# Side-chain replacements in a minibinder for antitoxin HicB

The target is HicB from Bacillota, the antitoxin of a bacterial toxin-antitoxin pair; the sequence used may be one domain of it. Its site combines an exposed β-strand edge with neighbouring helices, where hydrophobic side chains lie among acidic ones.

Target sequence: MSEKDLDYYMSLPYTFAIKRYPDGNYFAEVVELPGCMTEADTRGEALGMLEDAMRGWIELALQDGDPIPEPASTEDFSGRILLRTPKSLHKELVQKAKKEGISLNQYINYQLSRAIKY

Starting binder, 89 residues: MDIRDILELLKKNFPEMQKLVMRLAKKPDVKVGMAFIRDPNGNGVPALAVQKGDLIMYVAIAKDGSLYVKARKDGVLISEKKAIELLEN

Modelled complex:
């Protein structure tokens, strides 16, 4: 199917990364699109010009039939994790979950969320 | 405007630079991308970004029609001559 056109890609939530150089200039890039970048005197200018760089990058890829990377989304993650733990840790987690009156799964999710400051 | 449009303008107006970029692009450790930068008068212009590792050389035609080259190694500005030397080796 050829319904993924320039407008489709420009609407996707691509990741912008920005870096300040020692001389005070700013570099910005689209993380998922290698070679898609800009450089300007201010943070705002670098990010603002990045949209024009994106258009050029995507237009060329479409013309050449090259694959265009898409940004990751939460819809790409099932939320299911297979975890293997030492037997002693598994026992401790089960016991702590019972003490709290919640499921093992709920206890693990709570502790992971706190650990990564979710 | 995309990379081919810039290359076509370079071929027409600055053929030695166009030939250099094409030669560098054939090297396996060199990538050519699309960028937007400010020319010396502050105008936003499209540019080729010729990259090798932490080296970036931007090649653009400024709004006044002149050739503009800007290069950085590990984030520090370097001359066009030095950038070309590093890209060739």
């Amino acid at each position: 199917m050829s319904e993924k056109d320039l407008d489709y890609y420009m609407s996707l939530p691509y990741t912008f990364a920005i870096k300040r150089y020692p001389d005070g200039n700013y570099f910005a890039e689209v993380v998922e699109l290698p070679g898609c970048m800009t450089e300007a005197d201010t943070r705002g200018e670098a990010l603002g010009m990045l949209e024009d760089a994106m258009r050029g990058w995507i237009e060329l890829a479409l013309q050449d039939g090259d694959p265009i990377p898409e940004p990751a989304s939460t819809e790409d993650f099932s939320g299911r994790i297979l975890l293997r733990t030492p037997k002693s840790l598994h026992k401790e987690l089960v016991q702590k979950a019972k003490k709290e009156g919640i499921s093992l799964n709920q206890y693990i999710n709570y502790q992971l969320s706190r650990a990564i400051k979710y | 405007m995309d990379i081919r449009d810039i290359l076509e303008l370079l071929k027409k107006n600055f053929p030695e630079m166009q030939k250099l970029v094409m030669r560098l692009a054939k090297k396996p450790d060199v990538k050519v991308g699309m960028a937007f930068i400010r020319d010396p008068n502050g105008n936003g212009v499209p540019a080729l970004a010729v990259q090798k590792g932490d080296l970036i050389m931007y090649v653009a035609i400024a709004k006044d029609g002149s050739l503009y080259v800007k290069a950085r190694k590990d984030g520090v500005l370097i001359s066009e001559k030095k950038a070309i030397e590093l890209l060739e080796n």

The binder's first strand pairs with the target's backbone at G35, M37 and E39. Its other strands present side chains to the target's M37 and E39, while its first helix meets the target's L60 and D64. All structures and binding outcomes here are computed predictions, not laboratory measurements.

## Step 1. Position 2

Changing D to T at position 2 raises computed binding over the starting design. In the binder's opening loop, D2 rests against the target's G56, whereas T2 lies against E59 and L60. Elsewhere, binder I56 loses contact with target M37. A neutral side chain with a methyl group probably suits this acidic, partly hydrophobic helix better than a carboxylate does. T2 is carried forward.

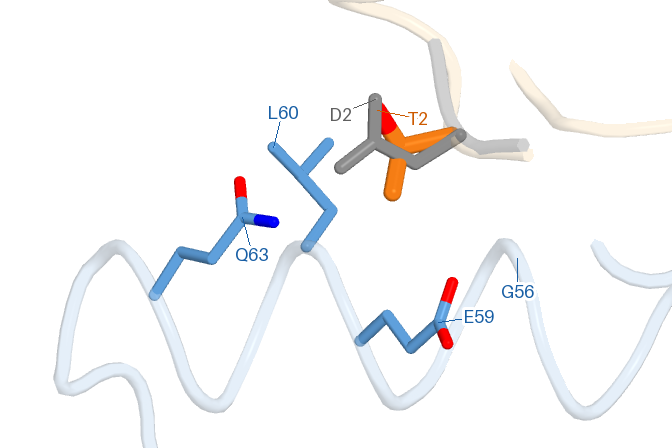
D to T at position 2, with the old side chain gray, the new one orange, and target G56, E59, L60 and Q63 blue. In every panel, a dashed line is a polar contact in that particular model; only those that persist from model to model count as bonds in the text.

## Step 2. Position 30

With V to I at position 30, computed binding stays about level. Neither side chain at this loop position keeps contact with the target, so the added carbon seems to have little to act on. A backbone hydrogen bond appears between binder F36 and target T38, without evident benefit. V30 stays.

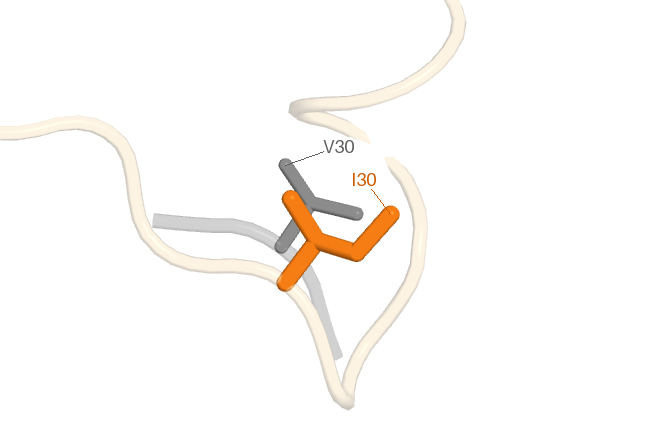
V to I at position 30, with no target residue near enough to be drawn.

## Step 3. Positions 36 and 38

Two replacements in the first strand, F to M at position 36 and R to K at position 38, send computed binding up. M36 keeps the backbone hydrogen bonds to target M37 and E39 and, like the ring before it, sits against M49, D52 and A53. K38 retains the salt bridge to target E45, adds one to D41, and lies along A40 and M49 instead of E45.

Methionine's flexibility or the extra charge pair could be responsible, but their effects cannot be separated here. Both join the best design so far.

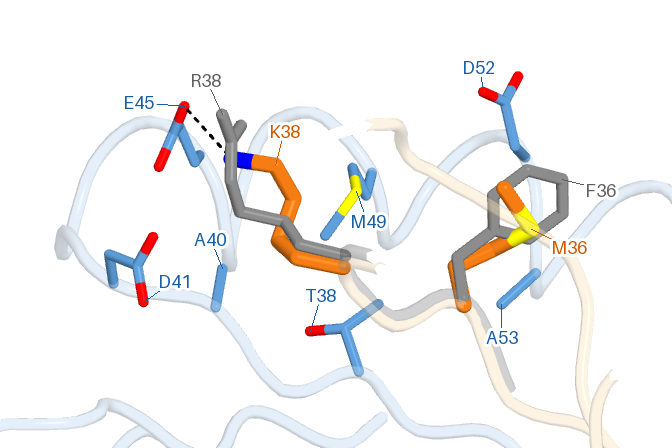
F to M at position 36 and R to K at position 38, near target A40, D41, E45, M49, D52 and A53.

## Step 4. Position 75

The replacement G to F at position 75 leaves computed binding essentially unchanged. The loop glycine only grazes the target's Y21 and P22, while phenylalanine settles against both, and binder T2 gains contact with target G56. More contact need not improve a prediction, and G75 is retained.

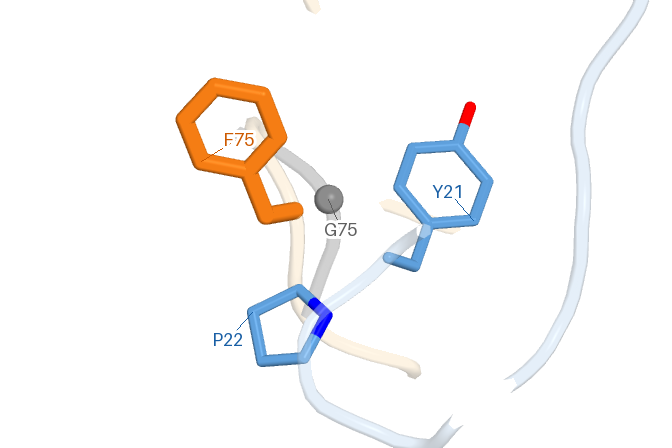
G to F at position 75, beside target Y21 and P22.

## Step 5. Positions 38 and 72

When K to R at position 38 is combined with R to F at position 72, computed binding falls steeply. The binder can no longer be placed reliably, so its new contacts are unknown. In the best design so far, K38 pairs with target D41 and E45, while R72, on the fourth strand, lies against Y21 and forms salt bridges with D23 and E39. Phenylalanine cannot make those bridges, a plausible cause, although this step isolates neither replacement. Both are discarded.

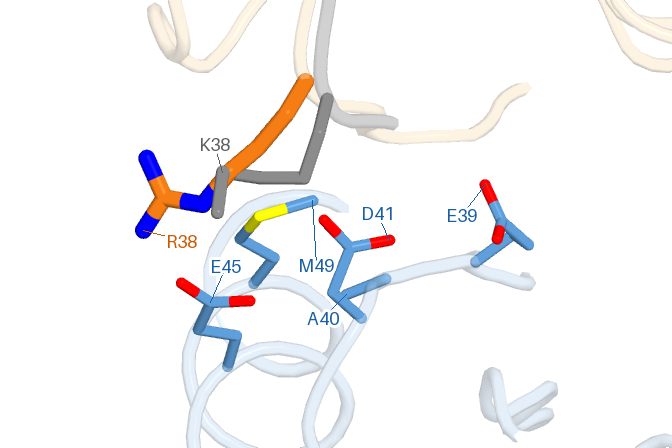
K to R at position 38, with target E39, A40, D41, E45 and M49.

## Step 6. Positions 35 and 72

Pairing A to F at position 35 with R to E at position 72 drives computed binding far down. No dependable arrangement of the complex emerges. A large ring might crowd target M37, which the first strand's small A35 touches, and glutamate at 72 might repel target D23 and E39. Either could contribute, and neither is kept.

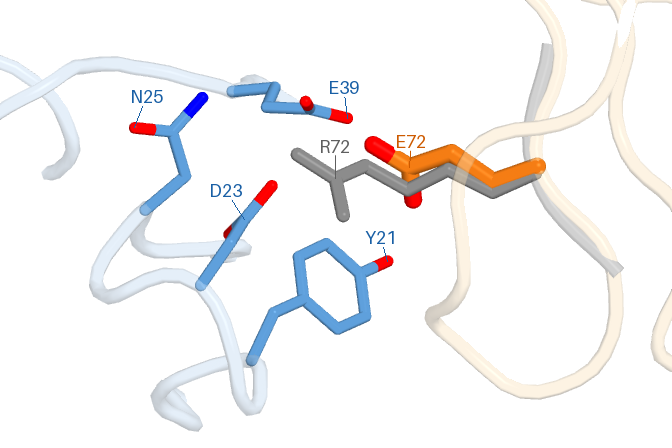
R to E at position 72, overlaid on the earlier design's pose, with target Y21, D23, N25 and E39.

## Step 7. Position 34

After M to S at position 34, computed binding goes down. M34, in the first strand, makes backbone hydrogen bonds to target G35 and M37; serine keeps only the link to G35. The longer, hydrophobic side chain may help hold the backbone in place for pairing. M34 remains.

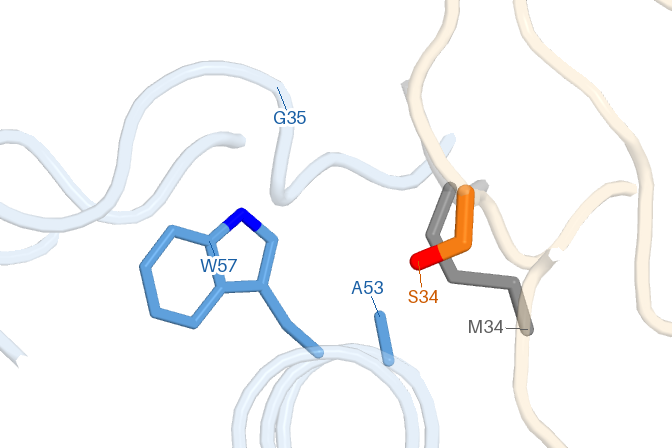
M to S at position 34, near target G35, A53 and W57.

## Step 8. Position 33

Changing G to A at position 33 lowers computed binding. Alanine presses on target G35, which this first-strand glycine hardly reaches, and binder M36 gains contact with target T38. However, binder M34 loses its backbone bonds to target G35 and M37. Even a methyl group appears enough to wedge this end of the paired strands apart, and glycine is kept.

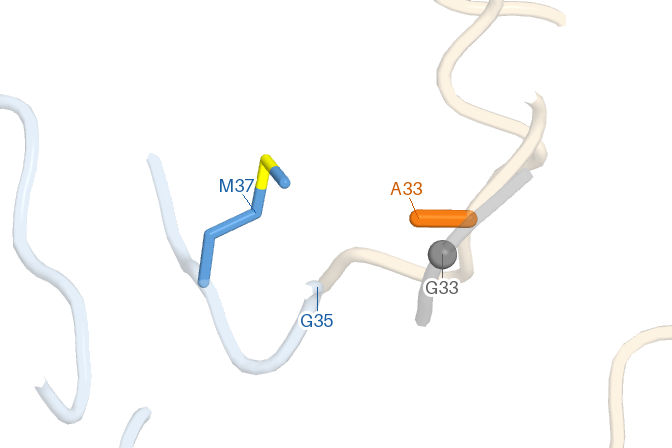
G to A at position 33, beside target G35 and M37.

## Step 9. Positions 4 and 70

With R to K at position 4 and K to E at position 70, computed binding drops sharply. In the first helix, K4 preserves arginine's contact with target L60 and its salt bridge to D64, but lacks the hydrogen bond to Q63. On the fourth strand, E70 puts a negative charge beside target E39, where K70 forms a salt bridge. Repulsion seems the likelier cause, though the two effects are not separated. The pair is set aside.

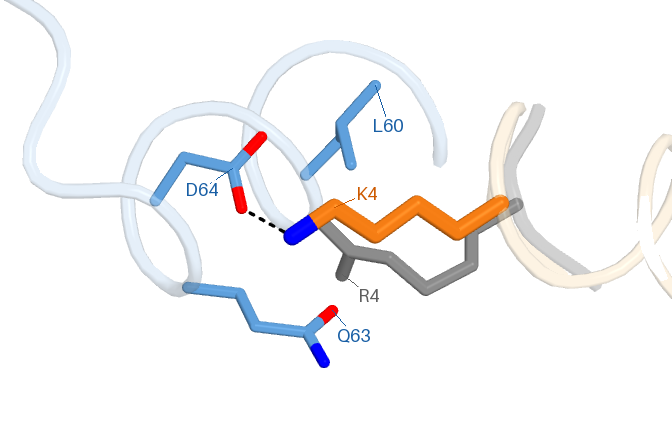
R to K at position 4, with target L60, Q63 and D64.

## Step 10. Position 58

The replacement Y to R at position 58 brings a large fall in computed binding. From the third strand, tyrosine covers target M37 and E39 and hydrogen-bonds to E39. Arginine forms a salt bridge with E39 and a hydrogen bond to target Y21, and binder K70 also comes to rest on E39, but position 58 no longer touches M37. The new polar contacts apparently cannot substitute for the ring's fit. Y58 stays.

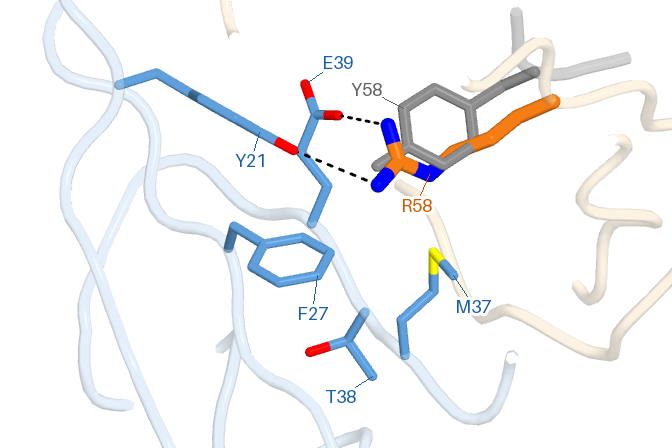
Y to R at position 58, among target Y21, F27, M37, T38 and E39.

## Step 11. Position 36

On changing M to L at position 36, computed binding declines. Leucine makes the same backbone bonds and touches the same target residues, M49, D52 and A53, so the contacts do not explain the difference. Its branched shape may fit less comfortably. M36 is retained.

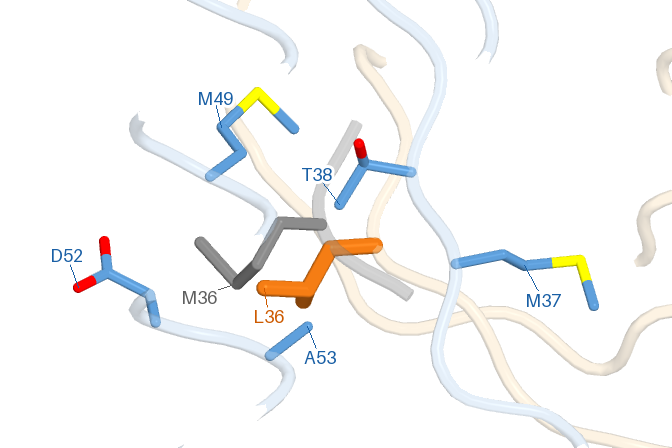
M to L at position 36, with target M37, T38, M49, D52 and A53.

## Step 12. Position 58

Y to F at position 58 takes computed binding down. The ring still lies on target M37 and E39, but without a hydroxyl it cannot hydrogen-bond to E39. Since the side chains differ only in that group, the bond probably contributes. The best design so far keeps tyrosine.

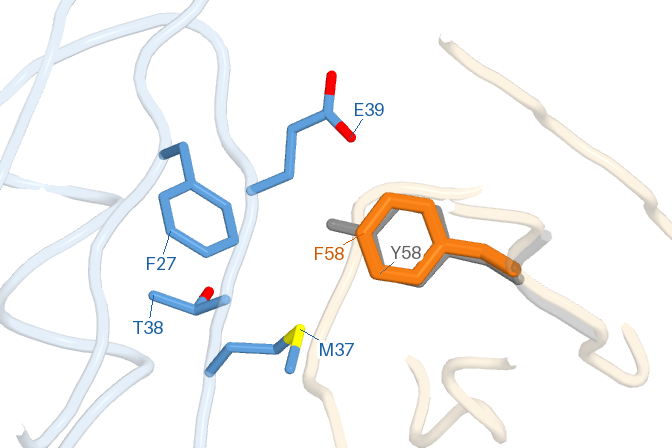
Y to F at position 58, near target F27, M37, T38 and E39.

## Step 13. Position 72

With R to Y at position 72, computed binding plunges. The prediction gives no trustworthy placement for the binder. Tyrosine could in principle lie against target Y21, but it lacks the charge to pair with D23 and E39. This single replacement suggests that losing arginine could also account for steps 5 and 6. R72 remains.

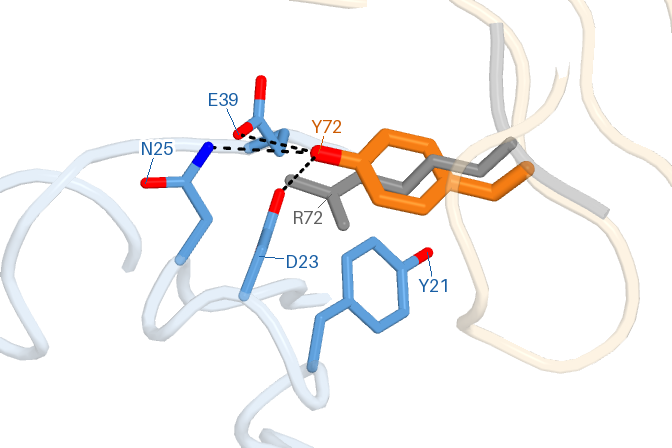
R to Y at position 72, with target Y21, D23, N25 and E39.

## Step 14. Position 58

Changing Y to A at position 58 reduces computed binding. Alanine has no lasting contact with the target, giving up both the packing against M37 and E39 and the hydrogen bond. A new contact between binder M36 and target T38 apparently does not compensate, and the replacement is dropped.

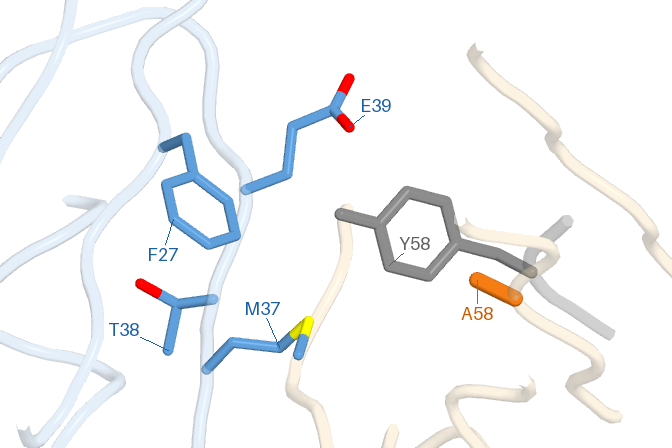
Y to A at position 58, facing target F27, M37, T38 and E39.

## Step 15. Position 33

Following G to H at position 33, computed binding goes down. Histidine leans on target G35 and M37, and binder M36 picks up target T38. As with alanine here, binder M34 loses its backbone bonds to the target; binder R4 also slips off target L60. Two quite different side chains disrupt the same pairing, which suggests a lack of room. G33 stays.

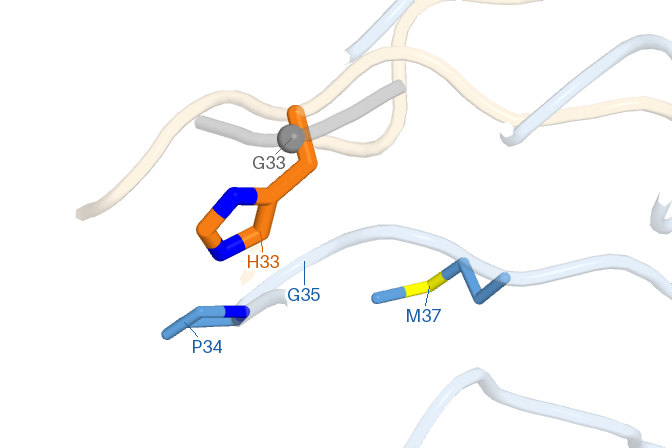
G to H at position 33, beside target P34, G35 and M37.

## Step 16. Position 3

The replacement I to A at position 3 sends computed binding sharply up. Isoleucine in the first helix rests on target L60, whereas alanine only brushes it, and binder T2 gains contact with target G56. These small changes do not readily explain so large a gain. Less bulk may let the binder's tip settle better, and alanine also favors helix formation. A3 enters the best design so far.

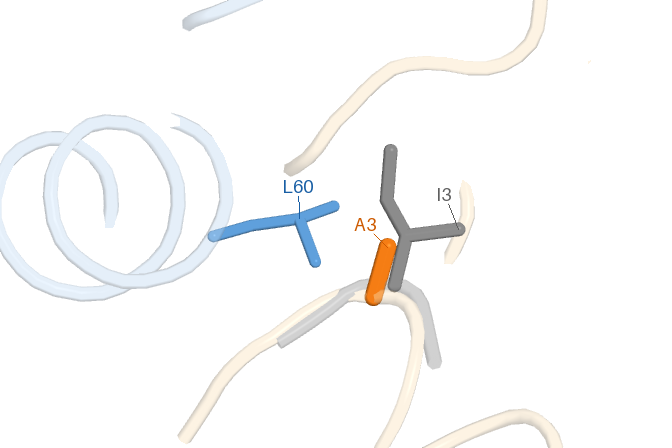
I to A at position 3, next to target L60.

## Step 17. Position 37

I to R at position 37 cuts computed binding severely. This first-strand isoleucine only skims target E39 and M49, while arginine lies against E39 and forms a salt bridge with it. Binder M36 then loses its backbone bond to target E39 and gains one to T38. Binder K38 shifts its packing from target A40 to E45, binder I56 meets target F27, and binder T2 leaves target G56. The added charge pair seems to come at the cost of strand pairing, and I37 is kept.

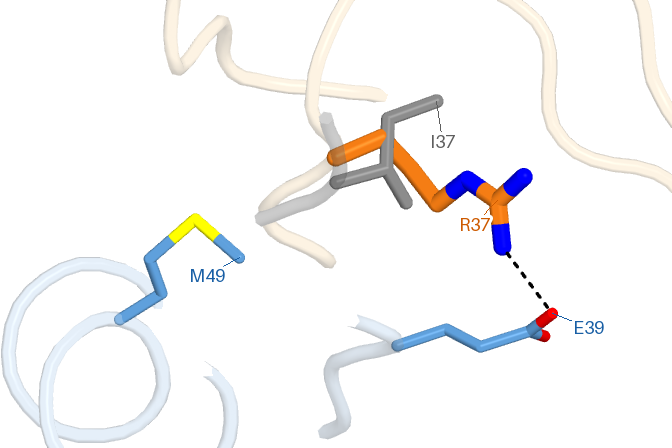
I to R at position 37, with target E39 and M49.

## Step 18. Position 58

With Y to V at position 58, computed binding goes down by a wide margin. Valine holds none of tyrosine's contacts with target M37 and E39. Packing is also lost between binder T2, M34 and R72 and target G56, A53 and E39, respectively. This wider loosening may explain the size of the drop. The replacement is not adopted.

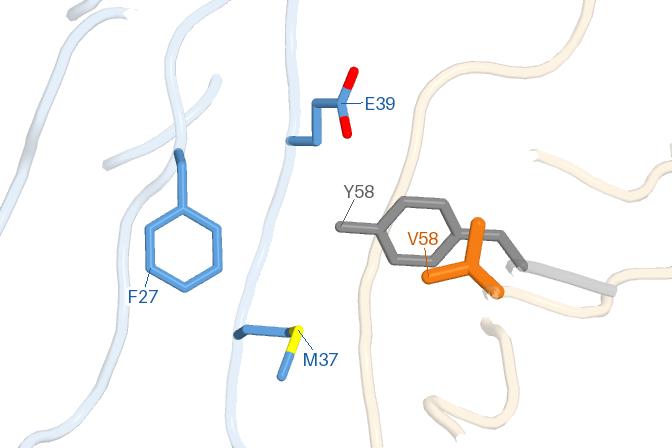
Y to V at position 58, near target F27, M37 and E39.

## The resulting design

The best design overall comes from step 16, with computed binding far above the start. It carries D to T at position 2, I to A at position 3, F to M at position 36 and R to K at position 38.

Final binder: MTARDILELLKKNFPEMQKLVMRLAKKPDVKVGMAMIKDPNGNGVPALAVQKGDLIMYVAIAKDGSLYVKARKDGVLISEKKAIELLEN

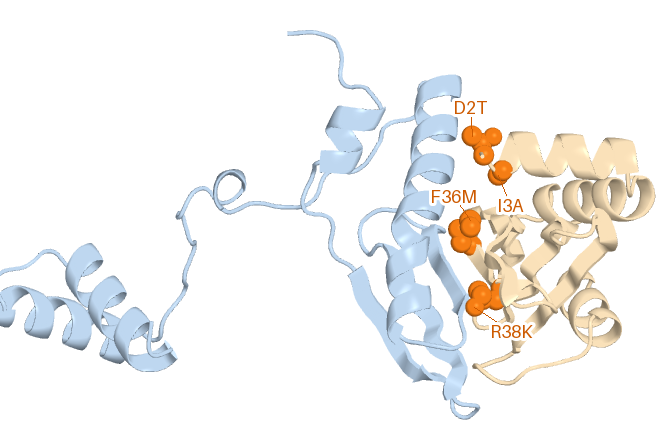
The final complex, with the target pale blue, the binder pale orange and side chains that differ from the start as orange spheres.

## What HicB wants from a binder

The predictions favor intact strand pairing, from binder M34 and M36 to target G35, M37 and E39. They prefer glycine at 33 and methionine at 34 and 36, whose side chains reach the target's helical surface around A53. Lysine at 38, introduced together with M36, supplies a positive charge for target E45.

Around the target's M37 and E39, the favored design has tyrosine at 58, offering both ring and hydroxyl, and positive charges at 70 and 72, with R72 also reaching target D23. Near target L60, it has neutral threonine at 2, small alanine at 3, and arginine at 4 to pair with target D64.

The predictions disfavor added bulk at 33, an uncharged ring in place of R72 and, judging from paired replacements, negative charge beside target E39. They also disfavor arginine at 37 or 58, where a new salt bridge comes with the loss of existing backbone pairing or hydrophobic packing.